Biochemist: The target is trafficking protein particle complex subunit 2-like protein from Pezizales, possibly just one domain of it, and the starting design is a 70-residue minibinder.

Target: MASSLLPPRIACVAIIGKKNSPLFLSTFTKSRDTLFFHFLIHTTLDIFTLRLPSKTNGDSDFGLLYAVDEELACYGWLTNTGIKFVVAVENPTSSGGEDLKPVFRALQTAYIRLVCNPFFENDELGAIKSKRFQKEVGDIVEGWRPGSRGE

Starting binder: DLEELIDEVKDEKPRRFFKRQLNIIKQLKREAKEQGGEKEEAVKKLEERLIRYFIEYYKKVKEKEEEENQ

The two are predicted to dock like this:
Amino acid sequence: MASSLLPPRIACVAIIGKKNSPLFLSTFTKSRDTLFFHFLIHTTLDIFTLRLPSKTNGDSDFGLLYAVDEELACYGWLTNTGIKFVVAVENPTSSGGEDLKPVFRALQTAYIRLVCNPFFENDELGAIKSKRFQKEVGDIVEGWRPGSRGE
Amino acid sequence: DLEELIDEVKDEKPRRFFKRQLNIIKQLKREAKEQGGEKEEAVKKLEERLIRYFIEYYKKVKEKEEEENQ
Repeated sequence: MASSLLPPRIACVAIIGKKNSPLFLSTFTKSRDTLFFHFLIHTTLDIFTLRLPSKTNGDSDFGLLYAVDEELACYGWLTNTGIKFVVAVENPTSSGGEDLKPVFRALQTAYIRLVCNPFFENDELGAIKSKRFQKEVGDIVEGWRPGSRGE
Repeated sequence: DLEELIDEVKDEKPRRFFKRQLNIIKQLKREAKEQGGEKEEAVKKLEERLIRYFIEYYKKVKEKEEEENQ
């Protein structure tokens, strides 16, 4: 059997604030339109709610939240401050074993660096506009390769 | 009724997508019924979101069909 699987790739990174407003959305694929990603983000938020078995107070790696279809799956991470990170992966492995913890930790570090900058105006209802942050997220995404980093 | 409208979608890929989402909601409804309360309301919100998303998709398809018939 030929091993012709396309490699997993990050298609989308989203950060959602405590009031369930999108603070950041960046896409790394052109296969889906903006309406689709809006649906995806809000659906993933509802699944966060469905999957909370009891109140937790701390960072939670939710892992795979939503297997959208055979080609796309959403993973989630909830911080202790109520900020949610969502990473959508194209061509997920059948085992669902993508190790996204390094990605979530890097995203959290980048976010903390952003909001701790004394010149940054933190508006939980407003979108993040920092070009430096956008580049930092892009570098995190580009640096993630399951075959080059994961086992 | 929604399932019938989804079945009428001519493009196979969107049709499969919406059918998959409907089946996921059916499964979640069964699970929420066993657990009750807040989970049933959350699944209702998911279903309402799917319906709204499908309606927007359907409107776009109908607008394109009108343009192509000119």

How does the binder sit?

Structural biologist: Its second and third helices form the interface. On helix 2, F17 rests on target V68, R20 hydrogen-bonds to the backbone of target A67, Q21 and I24 meet target Y66, and L28 lies against target L50. On helix 3, K39 and V43 also meet target L50, while L46, R49 and Y53 follow a helical surface running from target D46 back to L35. Binder R49 and K60 form salt bridges with target D46 and D33, respectively. These structures, like every effect on binding here, come from computation and not from experiment.

Biochemist: With that design as the current lead, does the binder's L50F swap gain or lose affinity?

Structural biologist: It is predicted to lose affinity. Binder L50, on helix 3, only grazes target F39. A larger ring might seem able to close that gap, but the mutant has no reliable bound arrangement, so the contacts cannot show what goes amiss. Leucine stays.

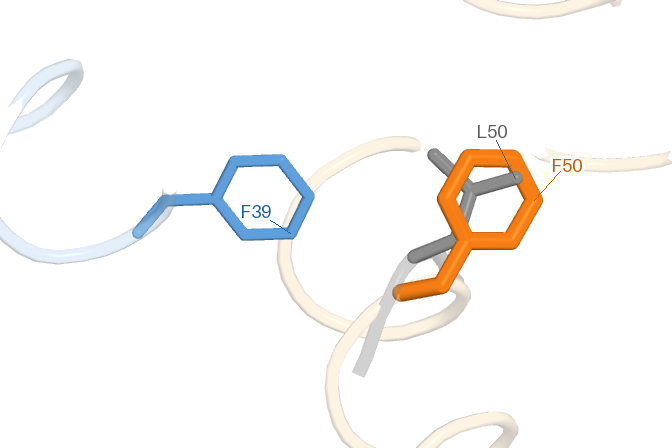
The binder's L50F swap near target F39, with the old side chain gray, the new one orange and target residues blue. Each close-up shows one of several predicted models, with close polar atoms joined by dashes; the text follows the consensus of the predictions, so the two can differ.

Biochemist: What is the expected outcome of I24R together with R49K?

Structural biologist: Binding is likely impaired. In the current lead, I24 lies against target Y66, while R49 leans on target F39 and H42 and pairs with D46. The mutant cannot be placed with confidence. One swap puts charge at a hydrophobic contact, and the other keeps the charge but gives up arginine's flat, hydrogen-bonding tip. Either could be responsible, and neither is kept.

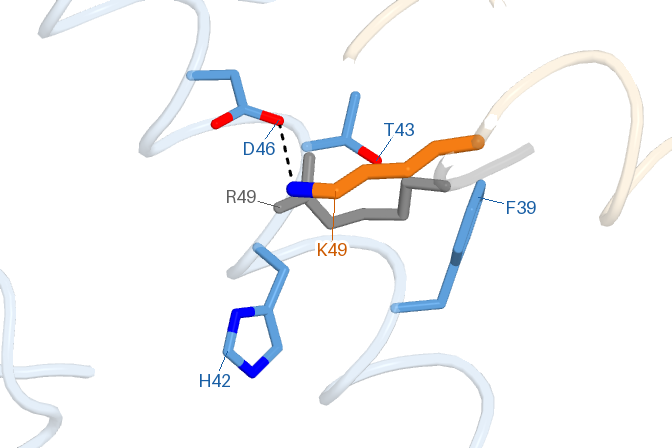
The R49K swap beside target F39, H42, T43 and D46.

Biochemist: Is I24E alone harmful or helpful to the complex?

Structural biologist: Harmful, by prediction, so the lead is unchanged. How this mutant docks is uncertain, but I would infer that the ring of target Y66 prefers a nonpolar neighbor on helix 2. Glutamate is costly to pull out of water, and an aromatic face offers it little in return.

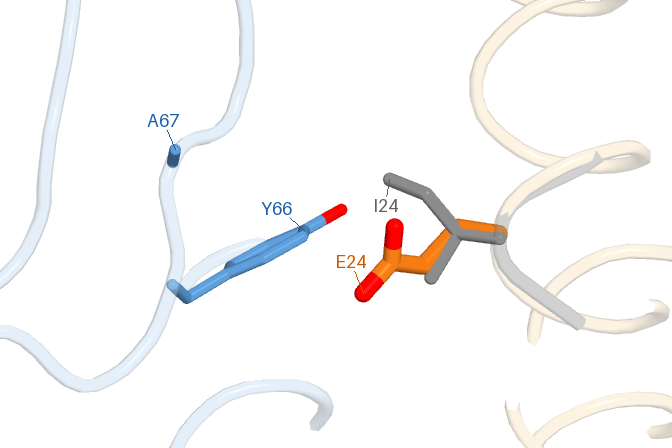
The I24E mutant laid onto the earlier design's pose, beside target Y66 and A67.

Biochemist: So if I introduce Y53T, does binding go down?

Structural biologist: Yes, predicted binding drops. Y53 extends from helix 3 onto a hydrophobic cluster of target L35, F36 and F39. With threonine, no convincing complex emerges. Such a short side chain probably cannot cover the surface that the ring does, and tyrosine remains.

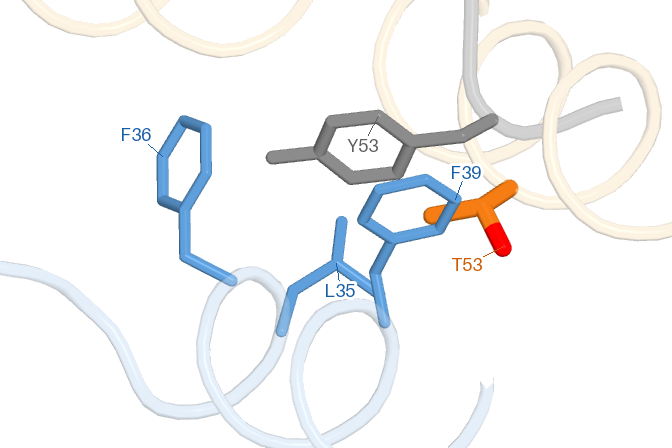
The Y53T swap with target L35, F36 and F39.

Biochemist: Does L28M gain or lose affinity against the current lead?

Structural biologist: It loses affinity in the model and is set aside. L28 on helix 2 sits against target L50, whereas the mutant's placement is unresolved. Methionine is also hydrophobic, so leucine's branched shape or lower flexibility may matter here.

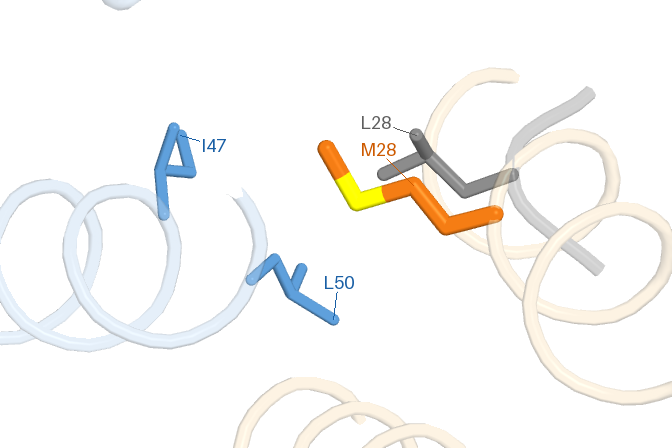
The L28M swap near target I47 and L50.

Biochemist: What should I expect from L46R?

Structural biologist: Likely weaker binding, so it is not adopted. Binder L46, on helix 3, nestles against target T43 and D46. Arginine could in principle pair with that aspartate, but there is no trustworthy structure to support the idea. With target I47 and L50 nearby, the site may be too hydrophobic for a long, charged side chain.

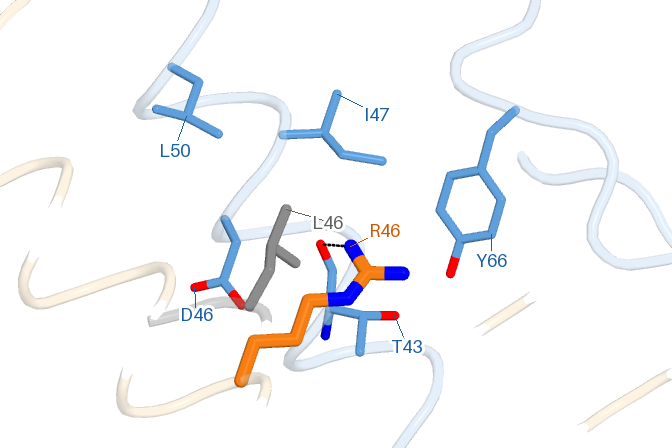
The L46R swap among target T43, D46, I47, L50 and Y66.

Biochemist: Are R20E and E56A together helpful or harmful?

Structural biologist: They are predicted to be harmful, and the starting design is still the lead. R20 on helix 2 hydrogen-bonds to the backbone of target A67, while E56 on helix 3 just brushes target L35. The mutant has no dependable fit. Glutamate cannot replace arginine as a hydrogen-bond donor and might be repelled by target D69 and E70, but the two swaps are not tested separately.

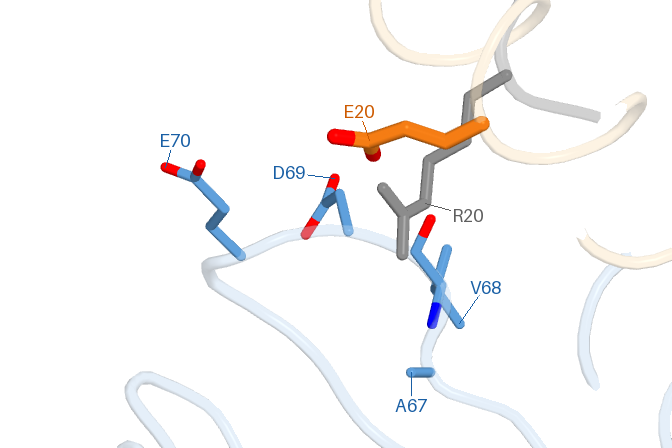
The R20E swap beside target A67, V68, D69 and E70.

Biochemist: If I introduce K45R, does binding go down?

Structural biologist: No, predicted binding goes up by a large margin. K45 on helix 3 has no lasting contact with the target, but arginine lies against target D46 and forms a salt bridge with it. Its slightly longer reach and forked tip probably suit the carboxylate better, although the charge is the same. Elsewhere, binder K39 gains a hydrogen bond to the backbone of target L52, and binder A42 settles onto target T49. This mutant becomes the current lead.

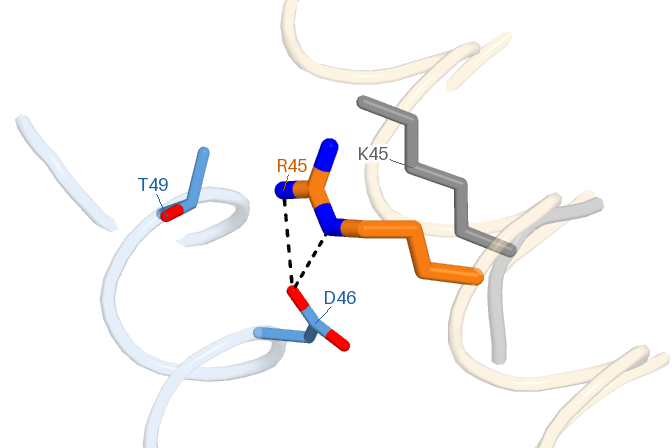
The K45R swap with target D46 and T49.

Biochemist: On that background, does K39E gain or lose affinity?

Structural biologist: It is predicted to lose a great deal. Binder K39, on helix 3, rests on target L50 and hydrogen-bonds to the backbone at target L50 and L52. The glutamate mutant finds no clear seat. Backbone carbonyls need a donor, which lysine's side chain supplies and glutamate's does not, so this may remove an anchor. Lysine is retained.

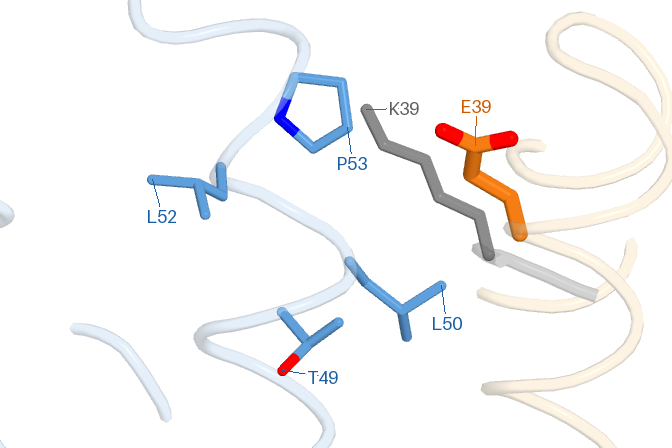
The K39E swap near target T49, L50, L52 and P53.

Biochemist: Give me the expected outcome of R45I with L46I.

Structural biologist: Likely impaired relative to the current lead, which stands. Binder I45 scarcely reaches target D46, and the salt bridge is gone. Binder L46 touches target T43, D46 and I47 in the lead, but isoleucine keeps only D46. Binder A42 also leaves target T49. Both helix 3 positions shed contacts, so I cannot blame either swap alone.

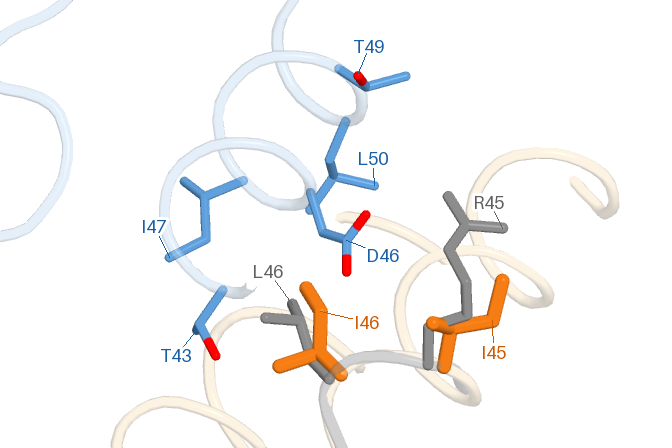
The R45I and L46I swaps with target T43, D46, I47, T49 and L50.

Biochemist: Does F17L help or harm the complex?

Structural biologist: It harms it severely in the prediction. In the current lead, F17 on helix 2 lies against target F36, and with leucine the binding geometry becomes uncertain. Hydrophobicity alone seems insufficient, perhaps because this contact needs a ring's reach and flat surface. Phenylalanine stays.

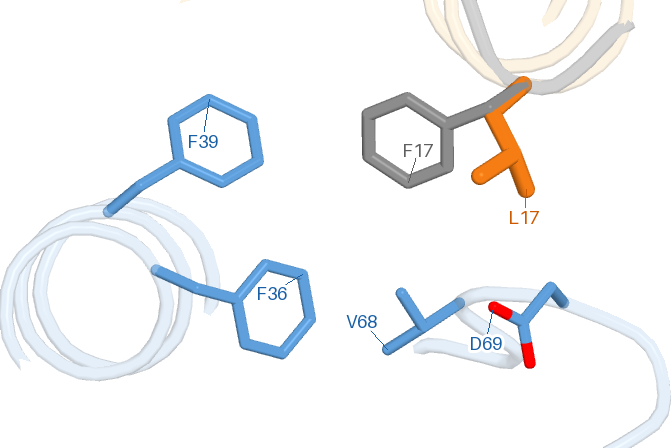
The F17L mutant laid onto the earlier design's pose, near target F36, F39, V68 and D69.

Biochemist: And with R49L, does binding go down?

Structural biologist: Yes, it is expected to drop sharply, and the swap is discarded. Binder R49, on helix 3, lies along target F39 and H42, hydrogen-bonds to the H42 backbone and forms a salt bridge with target D46. The mutant yields no credible arrangement. Leucine's side chain can make neither polar interaction, which plausibly explains the loss.

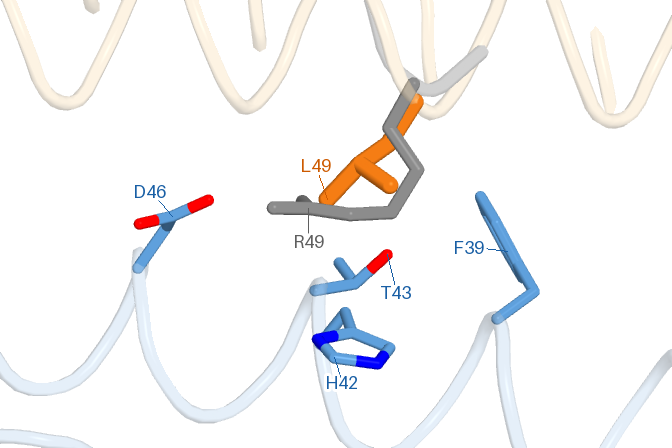
The R49L swap beside target F39, H42, T43 and D46.

Biochemist: Does R49N gain or lose affinity?

Structural biologist: Neither, as modelled, so the lead keeps arginine. Asparagine gives up the salt bridge and the contacts with target H42, but still touches target F39 and hydrogen-bonds to its backbone and to target T43. That suggests this position can do without a positive charge if it makes suitable hydrogen bonds.

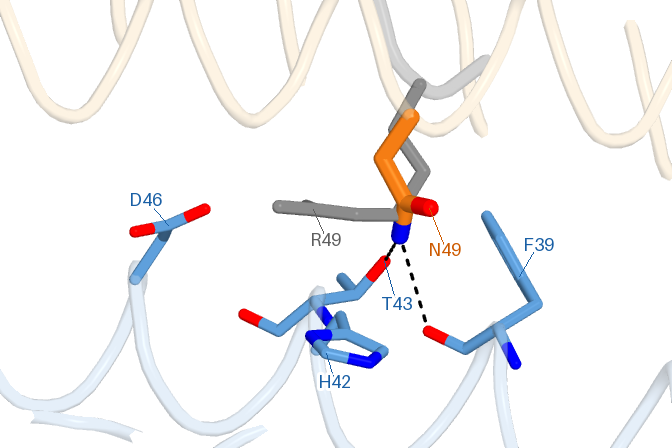
The R49N swap beside target F39, H42, T43 and D46.

Biochemist: What is the expected result of Q35L?

Structural biologist: Binding is likely comparable to the current lead's. Neither glutamine nor leucine at this helix 2 position keeps a steady hold on the target, so the added hydrophobic surface apparently goes unused. The swap is not carried forward.

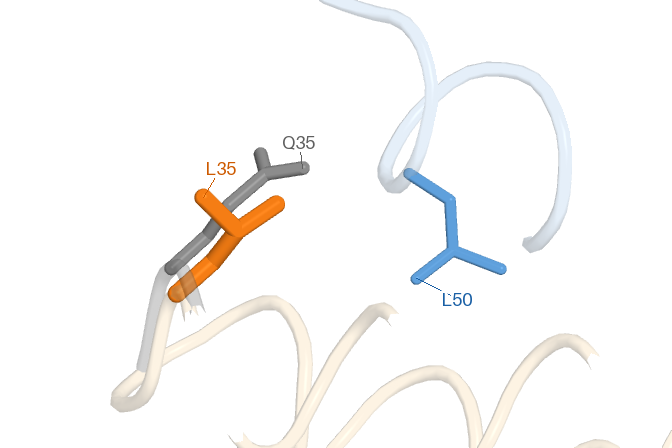
The binder's Q35L swap with target L50.

Biochemist: Is L46M harmful or helpful?

Structural biologist: Helpful, according to the prediction, and this mutant becomes the current lead. Methionine keeps leucine's contacts with target D46 and I47 but drops T43. Binder F17 gains a contact with target F39, while binder K39 loses its hydrogen bond to target L52. A flexible, nonpolar chain may let the helices settle differently, though this mixed exchange does not clearly explain the gain.

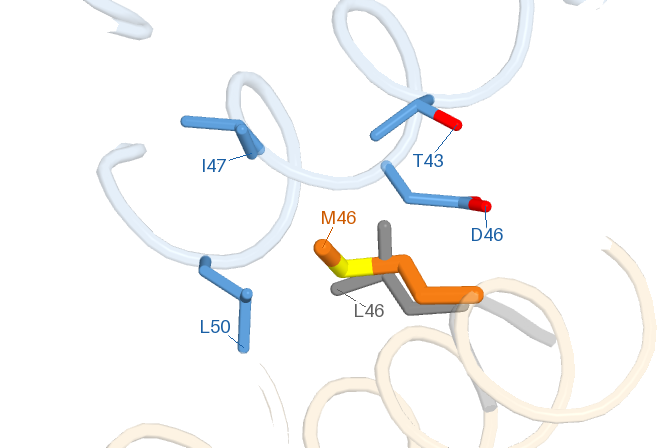
The L46M swap among target T43, D46, I47 and L50.

Biochemist: If I add E8K and I24M, does binding go down?

Structural biologist: No, computed binding goes up, and both swaps join the lead. Before the change, binder I24 only skims target Y66 and A67. Methionine rests properly on Y66, and binder Q21 regains its packing against that ring. Binder position 8, on helix 1, has no steady target contact with either residue. The contacts point toward I24M, but an indirect or electrostatic contribution from E8K cannot be excluded.

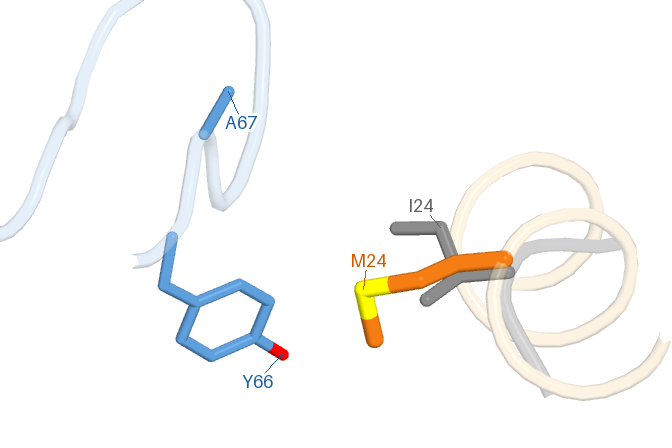
The I24M swap beside target Y66 and A67.

Biochemist: In this lead, does the binder's L50F swap gain or lose affinity?

Structural biologist: It is again predicted to lose affinity. Binder L50 now sits against target F39, and phenylalanine does too. However, binder F17 loses target F39, binder E56 loses target L35, and the salt bridge from binder K60 to target D33 disappears. The bulkier ring may push neighboring parts of the interface apart, and leucine is kept.

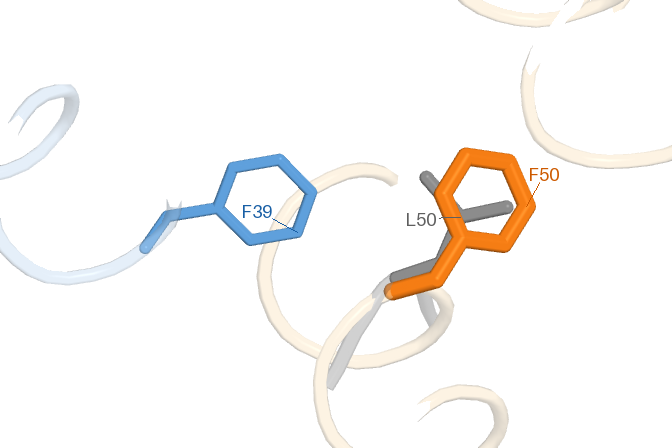
The binder's L50F swap next to target F39.

Biochemist: Which design is best overall?

Structural biologist: The one carrying E8K, I24M, K45R and L46M. It is predicted to bind far better than the start, and its interface is modelled with confidence.

Final binder: DLEELIDKVKDEKPRRFFKRQLNMIKQLKREAKEQGGEKEEAVKRMEERLIRYFIEYYKKVKEKEEEENQ

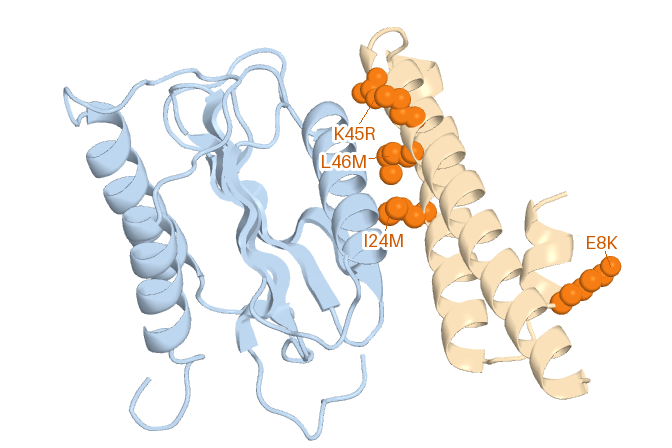
The whole final complex, with the target pale blue, the binder pale orange and side chains that differ from the start as orange spheres.

Biochemist: What does this target want from a binder?

Structural biologist: The predictions favor two helices that combine fitted hydrophobic contacts with polar anchors. The binder's aromatic F17 and Y53 cover target F36 and F39, with binder L50 alongside. Binder L28 and V43 meet target L50, and binder M46 meets target D46 and I47. Target Y66 takes a hydrogen bond from binder Q21 and appears to prefer a nonpolar residue, such as methionine, at binder position 24.

For the anchors, they favor arginine at binder position 45 against target D46, a donor such as lysine at 39, and a hydrogen-bonding residue at 49, either arginine or asparagine. Binder K13, R16 and K60 also pair with target E71, E70 and D33, respectively, though no swap tests them.

On the binder, the predictions argue against glutamate at 24 or 39, arginine at 46, leucine at 49, and trading the rings at 17 or 53 for smaller side chains. They also disfavor phenylalanine at 50 and methionine at 28, so even a hydrophobic replacement has to match the shape of its site.